The starting design is a helical minibinder of 94 residues, set against a DUF732 domain-containing protein from Mycobacteriaceae.

Target sequence: MRKTLTAIALLCLATPWSANAEPSKEDRVKAAFQDAGIPATEHHPAMLAFAVCLQRKAATHDAVVASLRSGDLKTFTKDQVESVVTISEQIWCPATDLK

Starting binder: MSEKKIEKLVKKALKSPEARRELFEILKGASPEEKKKMIKVADKVLNDINSKPALILLAIMLTIARLDEQPPEIKKRLLKAIEEEEKELNEQLN

The predicted pose of the binder on its target:
């Protein structure tokens, strides 16, 4: 009986060590969107953040919010779109690239 | 264009500048409905691959699909930003 419990414990310990792993920008953006109550879309969170950053190189924060509200995120509330853009800016976008 | 053809072209565009140019021209000239279809297929394919080049390609495609909706000054800046990101994509091919 004790030997069978040991075998089960060994299977549970098969996970890799990750003590030095820091969350990626992808993981941080995904978590921040979830914490802000952002609905799941067909787009991966990191792709949406990167697309925001690409557009923010060319346009202001408010212009990007307006563009997303009229297009890809038209089913989202204003506050949800604002959160998408703000979170993307804070976590994904390099500060030097923002218009 | 069929979903299978879109998927094949998207996968080629990830590794081939020539296929990528073809993909971008088709996307730019597509009707609004066809643009949505192409983006939906590309999103599924490129998210399944889940790599930095796939992420870059998908973000560029999303931006190209909305390019004609932008004021001329914003469109010009977006084209420059797309060019910069495509350089990053090409560097990742090696």
């Amino acid at each position: 009986m004790r030997k069978t419990l040991t075998a089960i414990a060994l299977l549970c310990l098969a996970t890799p060590w990750s003590a030095n792993a820091e969350p990626s920008k992808e993981d941080r953006v995904k978590a921040a969107f979830q914490d802000a109550g952002i609905p799941a879309t067909e787009h991966h969170p990191a792709m949406l953040a990167f697309a925001v950053c690409l557009q923010r190189k060319a346009a202001t924060h408010d212009a990007v919010v307006a563009s997303l509200r009229s297009g890809d995120l038209k089913t989202f509330t204003k506050d949800q779109v604002e959160s998408v853009v703000t979170i993307s800016e804070q976590i994904w976008c390099p500060a030097t690239d923002l218009k | 264009m069929s979903e299978k053809k879109i998927e094949k072209l998207v996968k080629k565009a990830l590794k081939s500048p020539e296929a990528r140019r073809e993909l971008f021209e088709i996307l730019k000239g597509a009707s609004p409905e066809e643009k949505k279809k192409m983006i939906k297929v590309a999103d599924k394919v490129l998210n399944d691959i889940n790599s930095k080049p796939a992420l870059i390609l998908l973000a560029i495609m999303l931006t190209i699909a909305r390019l004609d909706e932008q004021p001329p000054e914003i469109k010009k800046r977006l084209l420059k930003a797309i060019e910069e990101e495509e350089k990053e994509l090409n560097e990742q091919l090696n």

The binder meets the target mainly with its fourth and fifth helices. From the fourth, Leu55, Ile56, Leu58, Ala59, Leu62 and Thr63 cover a largely nonpolar surface that includes the target's Met47, Phe50, Ala51 and Leu54. The fifth lies along the target's Lys57, Ala58 and Ala59, where the binder's Glu84 and Glu85 both form salt bridges with the lysine. From the third helix, Asp43 makes a hydrogen bond to the target's His43.

All structures and binding changes described here are computed, with none measured in the lab. Each trial makes a substitution in the binder and is compared with the baseline, the best design up to that point.

The first trial, Ile74→Val, leaves predicted binding unchanged. Ile74, in the binder's fifth helix, rests against the target's Ala59. Valine is one carbon shorter and only grazes the target's Ala58 and Ala59, so the closer fit of isoleucine seems to add little. The starting design remains the baseline.

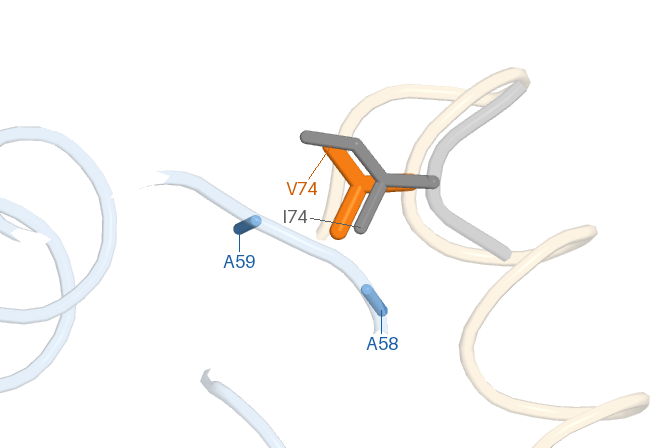
Ile74→Val beside the target's Ala58 and Ala59, with the old side chain in gray, the new one in orange and target residues in blue. These views use one predicted model apiece and draw its polar contacts as dashes; only those that persist from model to model count as bonds in the text.

Leu55→Val also makes no appreciable difference to the calculation. From the fourth helix, the leucine reaches the target's Ala46, Met47 and Trp92, whereas valine keeps only Met47. A smaller nonpolar side chain is apparently enough here, but with nothing gained, leucine stays.

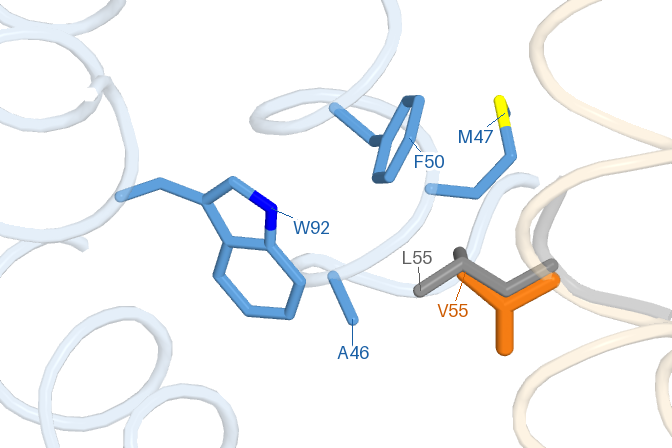
Leu55→Val with the target's Ala46, Met47, Phe50 and Trp92.

With Ile39→Leu, predicted binding holds steady. This third-helix position sits at the fringe of the interface, where isoleucine just brushes the target's His43 and leucine makes no lasting contact. The binder's Leu62 picks up a contact with the target's Asp72, to no evident benefit, and the substitution is dropped.

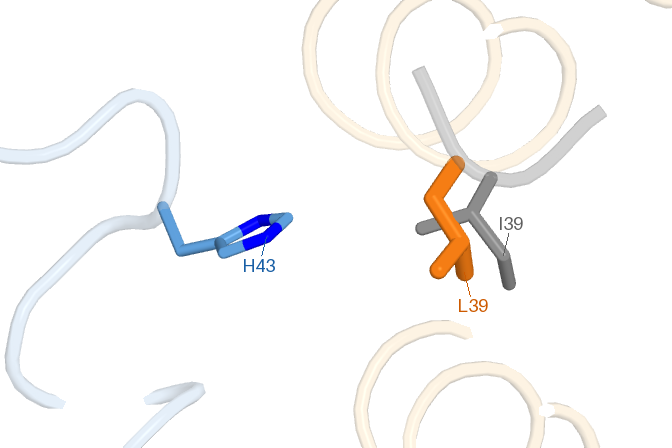
Ile39→Leu near the target's His43.

Glu84→Gln is neither favored nor disfavored by the calculation. Replacing the carboxylate with a neutral amide removes a salt bridge from the fifth helix to the target's Lys57, leaving only a glancing touch. The binder's neighboring Glu85 pairs with the same lysine in the baseline, which may make this bridge redundant. Glu84 is retained.

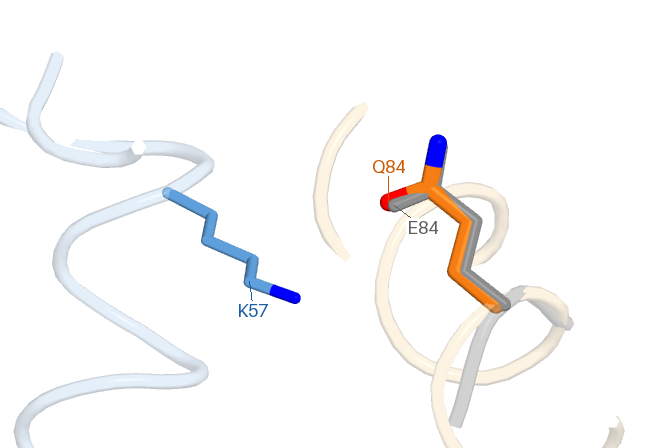
Glu84→Gln and the target's Lys57.

The next trial, Ala81→Val, improves predicted binding by a large margin. The alanine, in the fifth helix, touches only the target's Lys57. Valine keeps that contact and also reaches the target's Leu54, so its extra methyl groups probably fill a nonpolar space that alanine leaves open.

The gain comes despite losses elsewhere: the binder's Thr63 leaves the target's Leu54, Leu78 leaves the target's Gln55, and Glu84 gives up its salt bridge. A single well-placed side chain can evidently outweigh several other contacts. The Val81 design becomes the baseline.

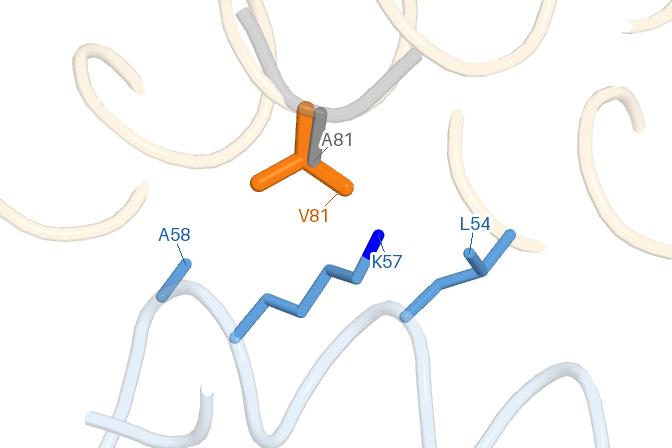
Ala81→Val with the target's Leu54, Lys57 and Ala58.

Predicted binding is reduced by Glu85→Lys. One helical turn beyond Val81, the glutamate lies against the target's Leu54 and forms a salt bridge with Lys57. Lysine preserves the Leu54 contact but breaks the bridge and brings a positive charge near another, which is the likely cost. The binder's Glu84 resumes its pairing with Lys57 and Leu78 returns to the target's Gln55, yet these do not make up the difference. Glu85 stays.

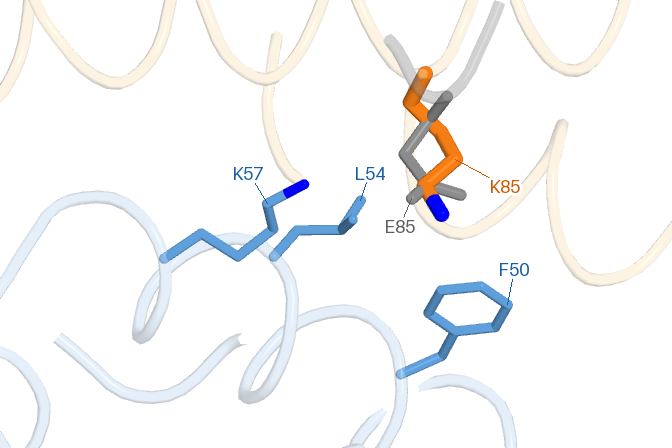
Glu85→Lys with the target's Phe50, Leu54 and Lys57.

Leu62→Phe is favored by the calculation. In the fourth helix, leucine contacts the target's His43 and Met47; phenylalanine keeps both and extends to Ala51 and Asp72. The broad, flat ring plausibly covers surface that leucine cannot span. Elsewhere, the binder's Leu78 regains the target's Gln55, while Asp43 loses its hydrogen bond to the target's His43. Phe62 joins Val81 in the baseline.

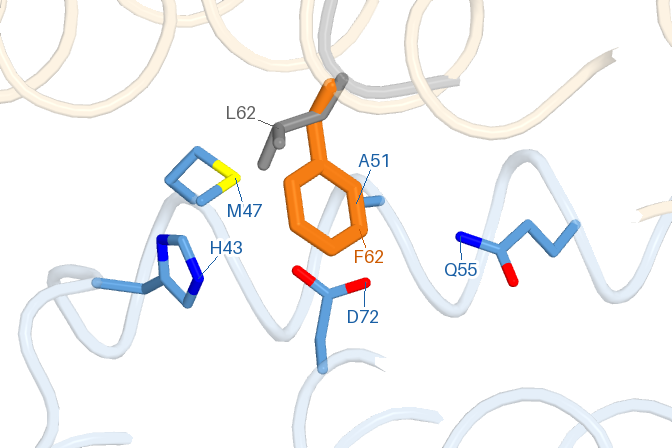
Leu62→Phe among the target's His43, Met47, Ala51, Gln55 and Asp72.

For Arg66→His, the prediction is essentially the same as for the baseline. The arginine, a turn further along the fourth helix, now makes hydrogen bonds to the target's Gln55 and Ser67 and a salt bridge with Asp72. Histidine replaces all this with a hydrogen bond to Asp72. Polar contacts often gain little over the bonds the same groups could make with water, which may be why the larger network is dispensable. Arg66 is kept.

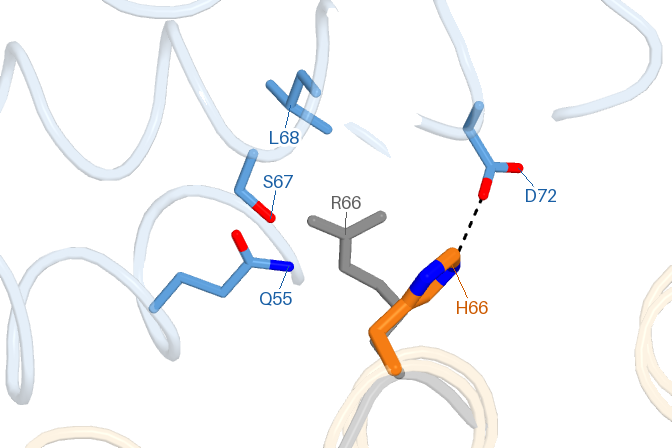
Arg66→His with the target's Gln55, Ser67, Leu68 and Asp72.

Ile56→Val leaves predicted binding where it was. Both side chains are branched and nonpolar, and both lean from the fourth helix onto the target's Phe50, so the lost carbon appears unimportant. Around them, the binder's Leu55 and Glu85 slip off Phe50, its Ala59 gains the target's Met47, and Asp43 recovers its hydrogen bond to the target's His43. The baseline does not change.

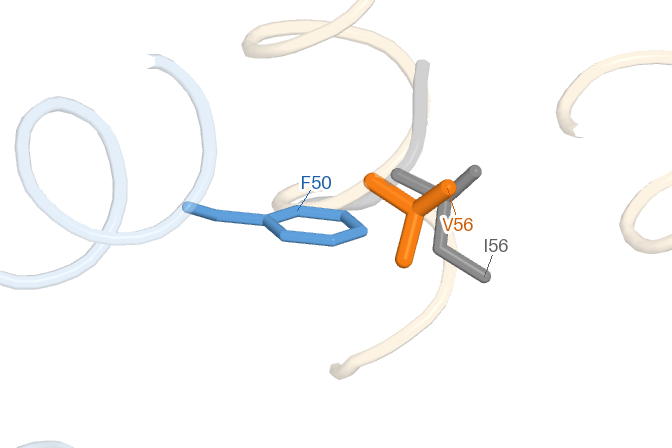
Ile56→Val against the target's Phe50.

The calculation strongly disfavors Ala59→Phe. The binder's Ala59 sits in the middle of the fourth helix's contact face, directly against the target's Phe50. The new ring touches the target's Ala46, Met47 and Phe50, but it does so with the binder in a different pose. Most likely there is no room for it in the original arrangement, so the longer list of neighbors reflects a displaced binder. Alanine stays.

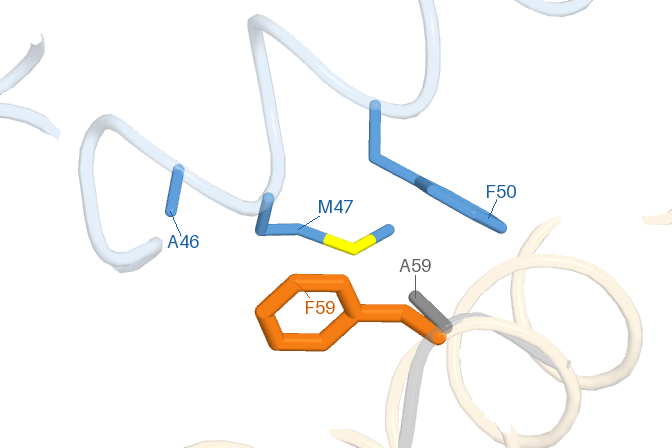
Ala59→Phe with the target's Ala46, Met47 and Phe50, the old binder overlaid on the new pose.

One residue earlier, Leu58→Phe improves predicted binding. Leucine touches the target's Met47, and phenylalanine adds Ala51. Aromatic rings sit well against methionine, and this position, about 100 degrees around the helix from the binder's Ala59, seems to have room for one.

The surrounding contacts shift too. The binder's Ala59 gains the target's Ala51 and Leu54, and Asp43 settles against the target's His43. The binder's Phe62 leaves the target's His43 and Met47, and Glu85 leaves Phe50. Some of the benefit may come from this resettling. The baseline now carries Leu58→Phe/Leu62→Phe/Ala81→Val.

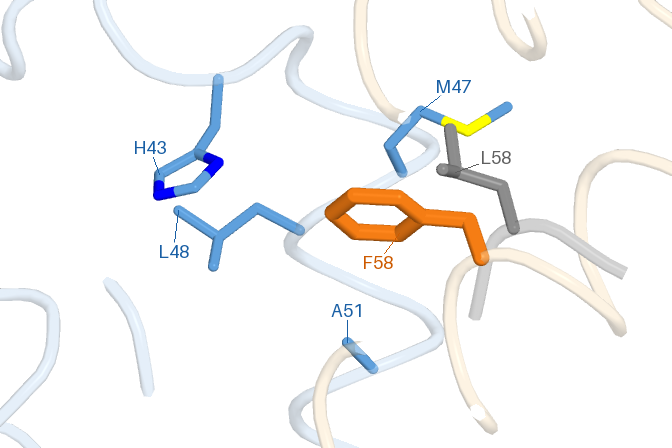
Leu58→Phe with the target's His43, Met47, Leu48 and Ala51.

Phe62→Val reduces predicted binding sharply. In this baseline, the ring lies among the target's Leu48, Ala51, Leu68 and Asp72. Valine reaches only Ala51, and the binder's Phe58 loses its own contact with that residue. Together with the earlier gain over leucine, this suggests that the site needs a large side chain to fill it, and that being nonpolar is not enough. Phe62 is retained.

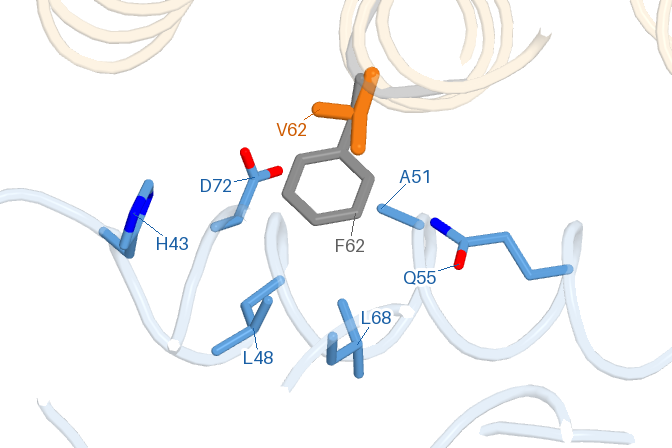
Phe62→Val with the target's His43, Leu48, Ala51, Gln55, Leu68 and Asp72.

Asp43→Glu has no clear effect on predicted binding. The aspartate, in the third helix, lies against the target's His43, His44 and Met47, with hydrogen bonds to both the side chain and backbone of His44. The longer glutamate keeps the backbone bond and makes its other hydrogen bond to His43. Meanwhile the binder's Phe58 loses the target's Ala51, and Phe62 loses Leu48. This histidine-bearing loop appears to accept either acid, and aspartate stays.

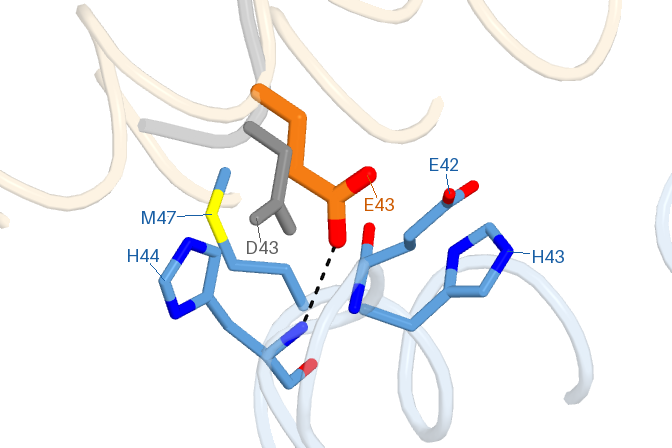
Asp43→Glu beside the target's Glu42, His43, His44 and Met47.

Predicted binding is likewise unchanged by Asn47→Gly. A turn along from Asp43, the asparagine makes a hydrogen bond to the target's His44 and rests against that residue and Met47. Glycine, with no side chain, only skims them. The binder's Asp43 gains a backbone hydrogen bond to His44, which may compensate, while Leu55 loses the target's Ala46. The substitution is not carried forward.

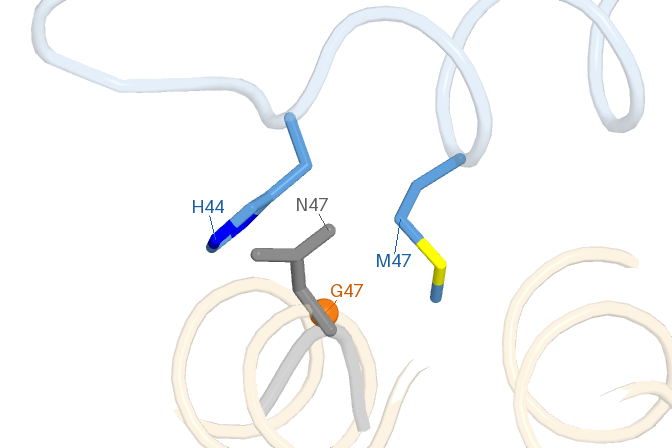
Asn47→Gly with the target's His44 and Met47.

Leu46→His is disfavored by the calculation. This third-helix leucine makes only faint contact with the target's Met47, and histidine presses on it more closely. However, the binder's Leu55 loses the target's Ala46, and Phe58 loses Ala51. Each of those contacts has been lost in other trials without penalty, so they do not readily explain the result. A polar ring may simply fit poorly among the nonpolar side chains nearby. Leu46 stays.

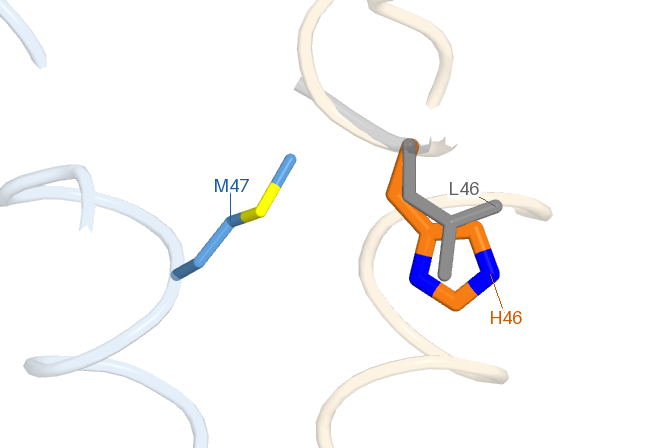
Leu46→His next to the target's Met47.

With Ile74→Tyr, predicted binding falls steeply. Isoleucine touches the target's Ala59, and tyrosine contacts both Ala58 and Ala59, while the binder's Val81 also gains Ala58. These added contacts do not account for the drop. Since the smaller valine was tolerated here in the starting design, one reasonable inference is that a bulky ring with a polar hydroxyl is hard to accommodate. Ile74 is kept.

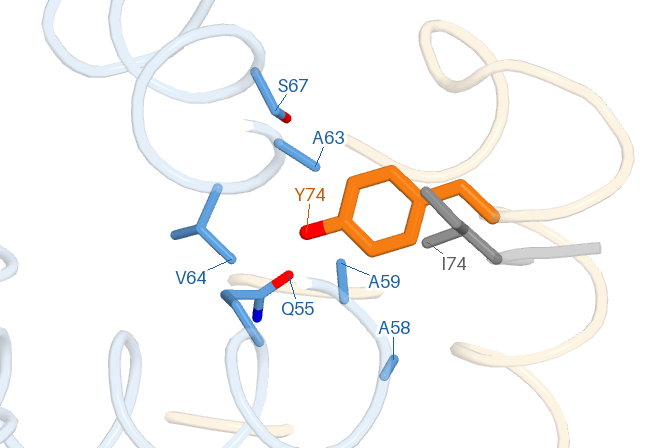
Ile74→Tyr with the target's Gln55, Ala58, Ala59, Ala63, Val64 and Ser67.

The best design overall is Leu58→Phe/Leu62→Phe/Ala81→Val. Its predicted binding is greatly improved over the starting design, and its interface is modelled with confidence.

Final binder: MSEKKIEKLVKKALKSPEARRELFEILKGASPEEKKKMIKVADKVLNDINSKPALILFAIMFTIARLDEQPPEIKKRLLKVIEEEEKELNEQLN

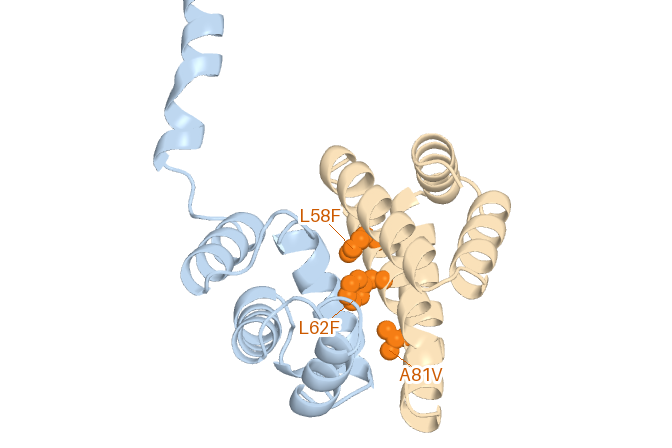
The final complex, with the target in pale blue, the binder in pale orange and the side chains that differ from the start as orange spheres.

Against this target, the predictions favor nonpolar side chains sized closely to the surface running from the target's Met47 to its Lys57. Three binder positions carry the gains: phenylalanine at 58 over the target's Met47 and Ala51, phenylalanine at 62 among its Leu48, Ala51, Leu68 and Asp72, and valine at 81 against its Leu54 and Lys57. The calculation also prefers a small residue at binder position 59, facing the target's Phe50, a compact aliphatic one at 74, leucine over histidine at 46, and glutamate at 85 to pair with the target's Lys57.

There is more freedom at binder positions 39, 55 and 56, which accept similar aliphatic residues, and at 43, 47, 66 and 84, where polar contacts can be altered one position at a time with little predicted effect. The changes to avoid, by these predictions, are bulky rings at 59 and 74, a small side chain at 62, histidine at 46 and a positive charge at 85.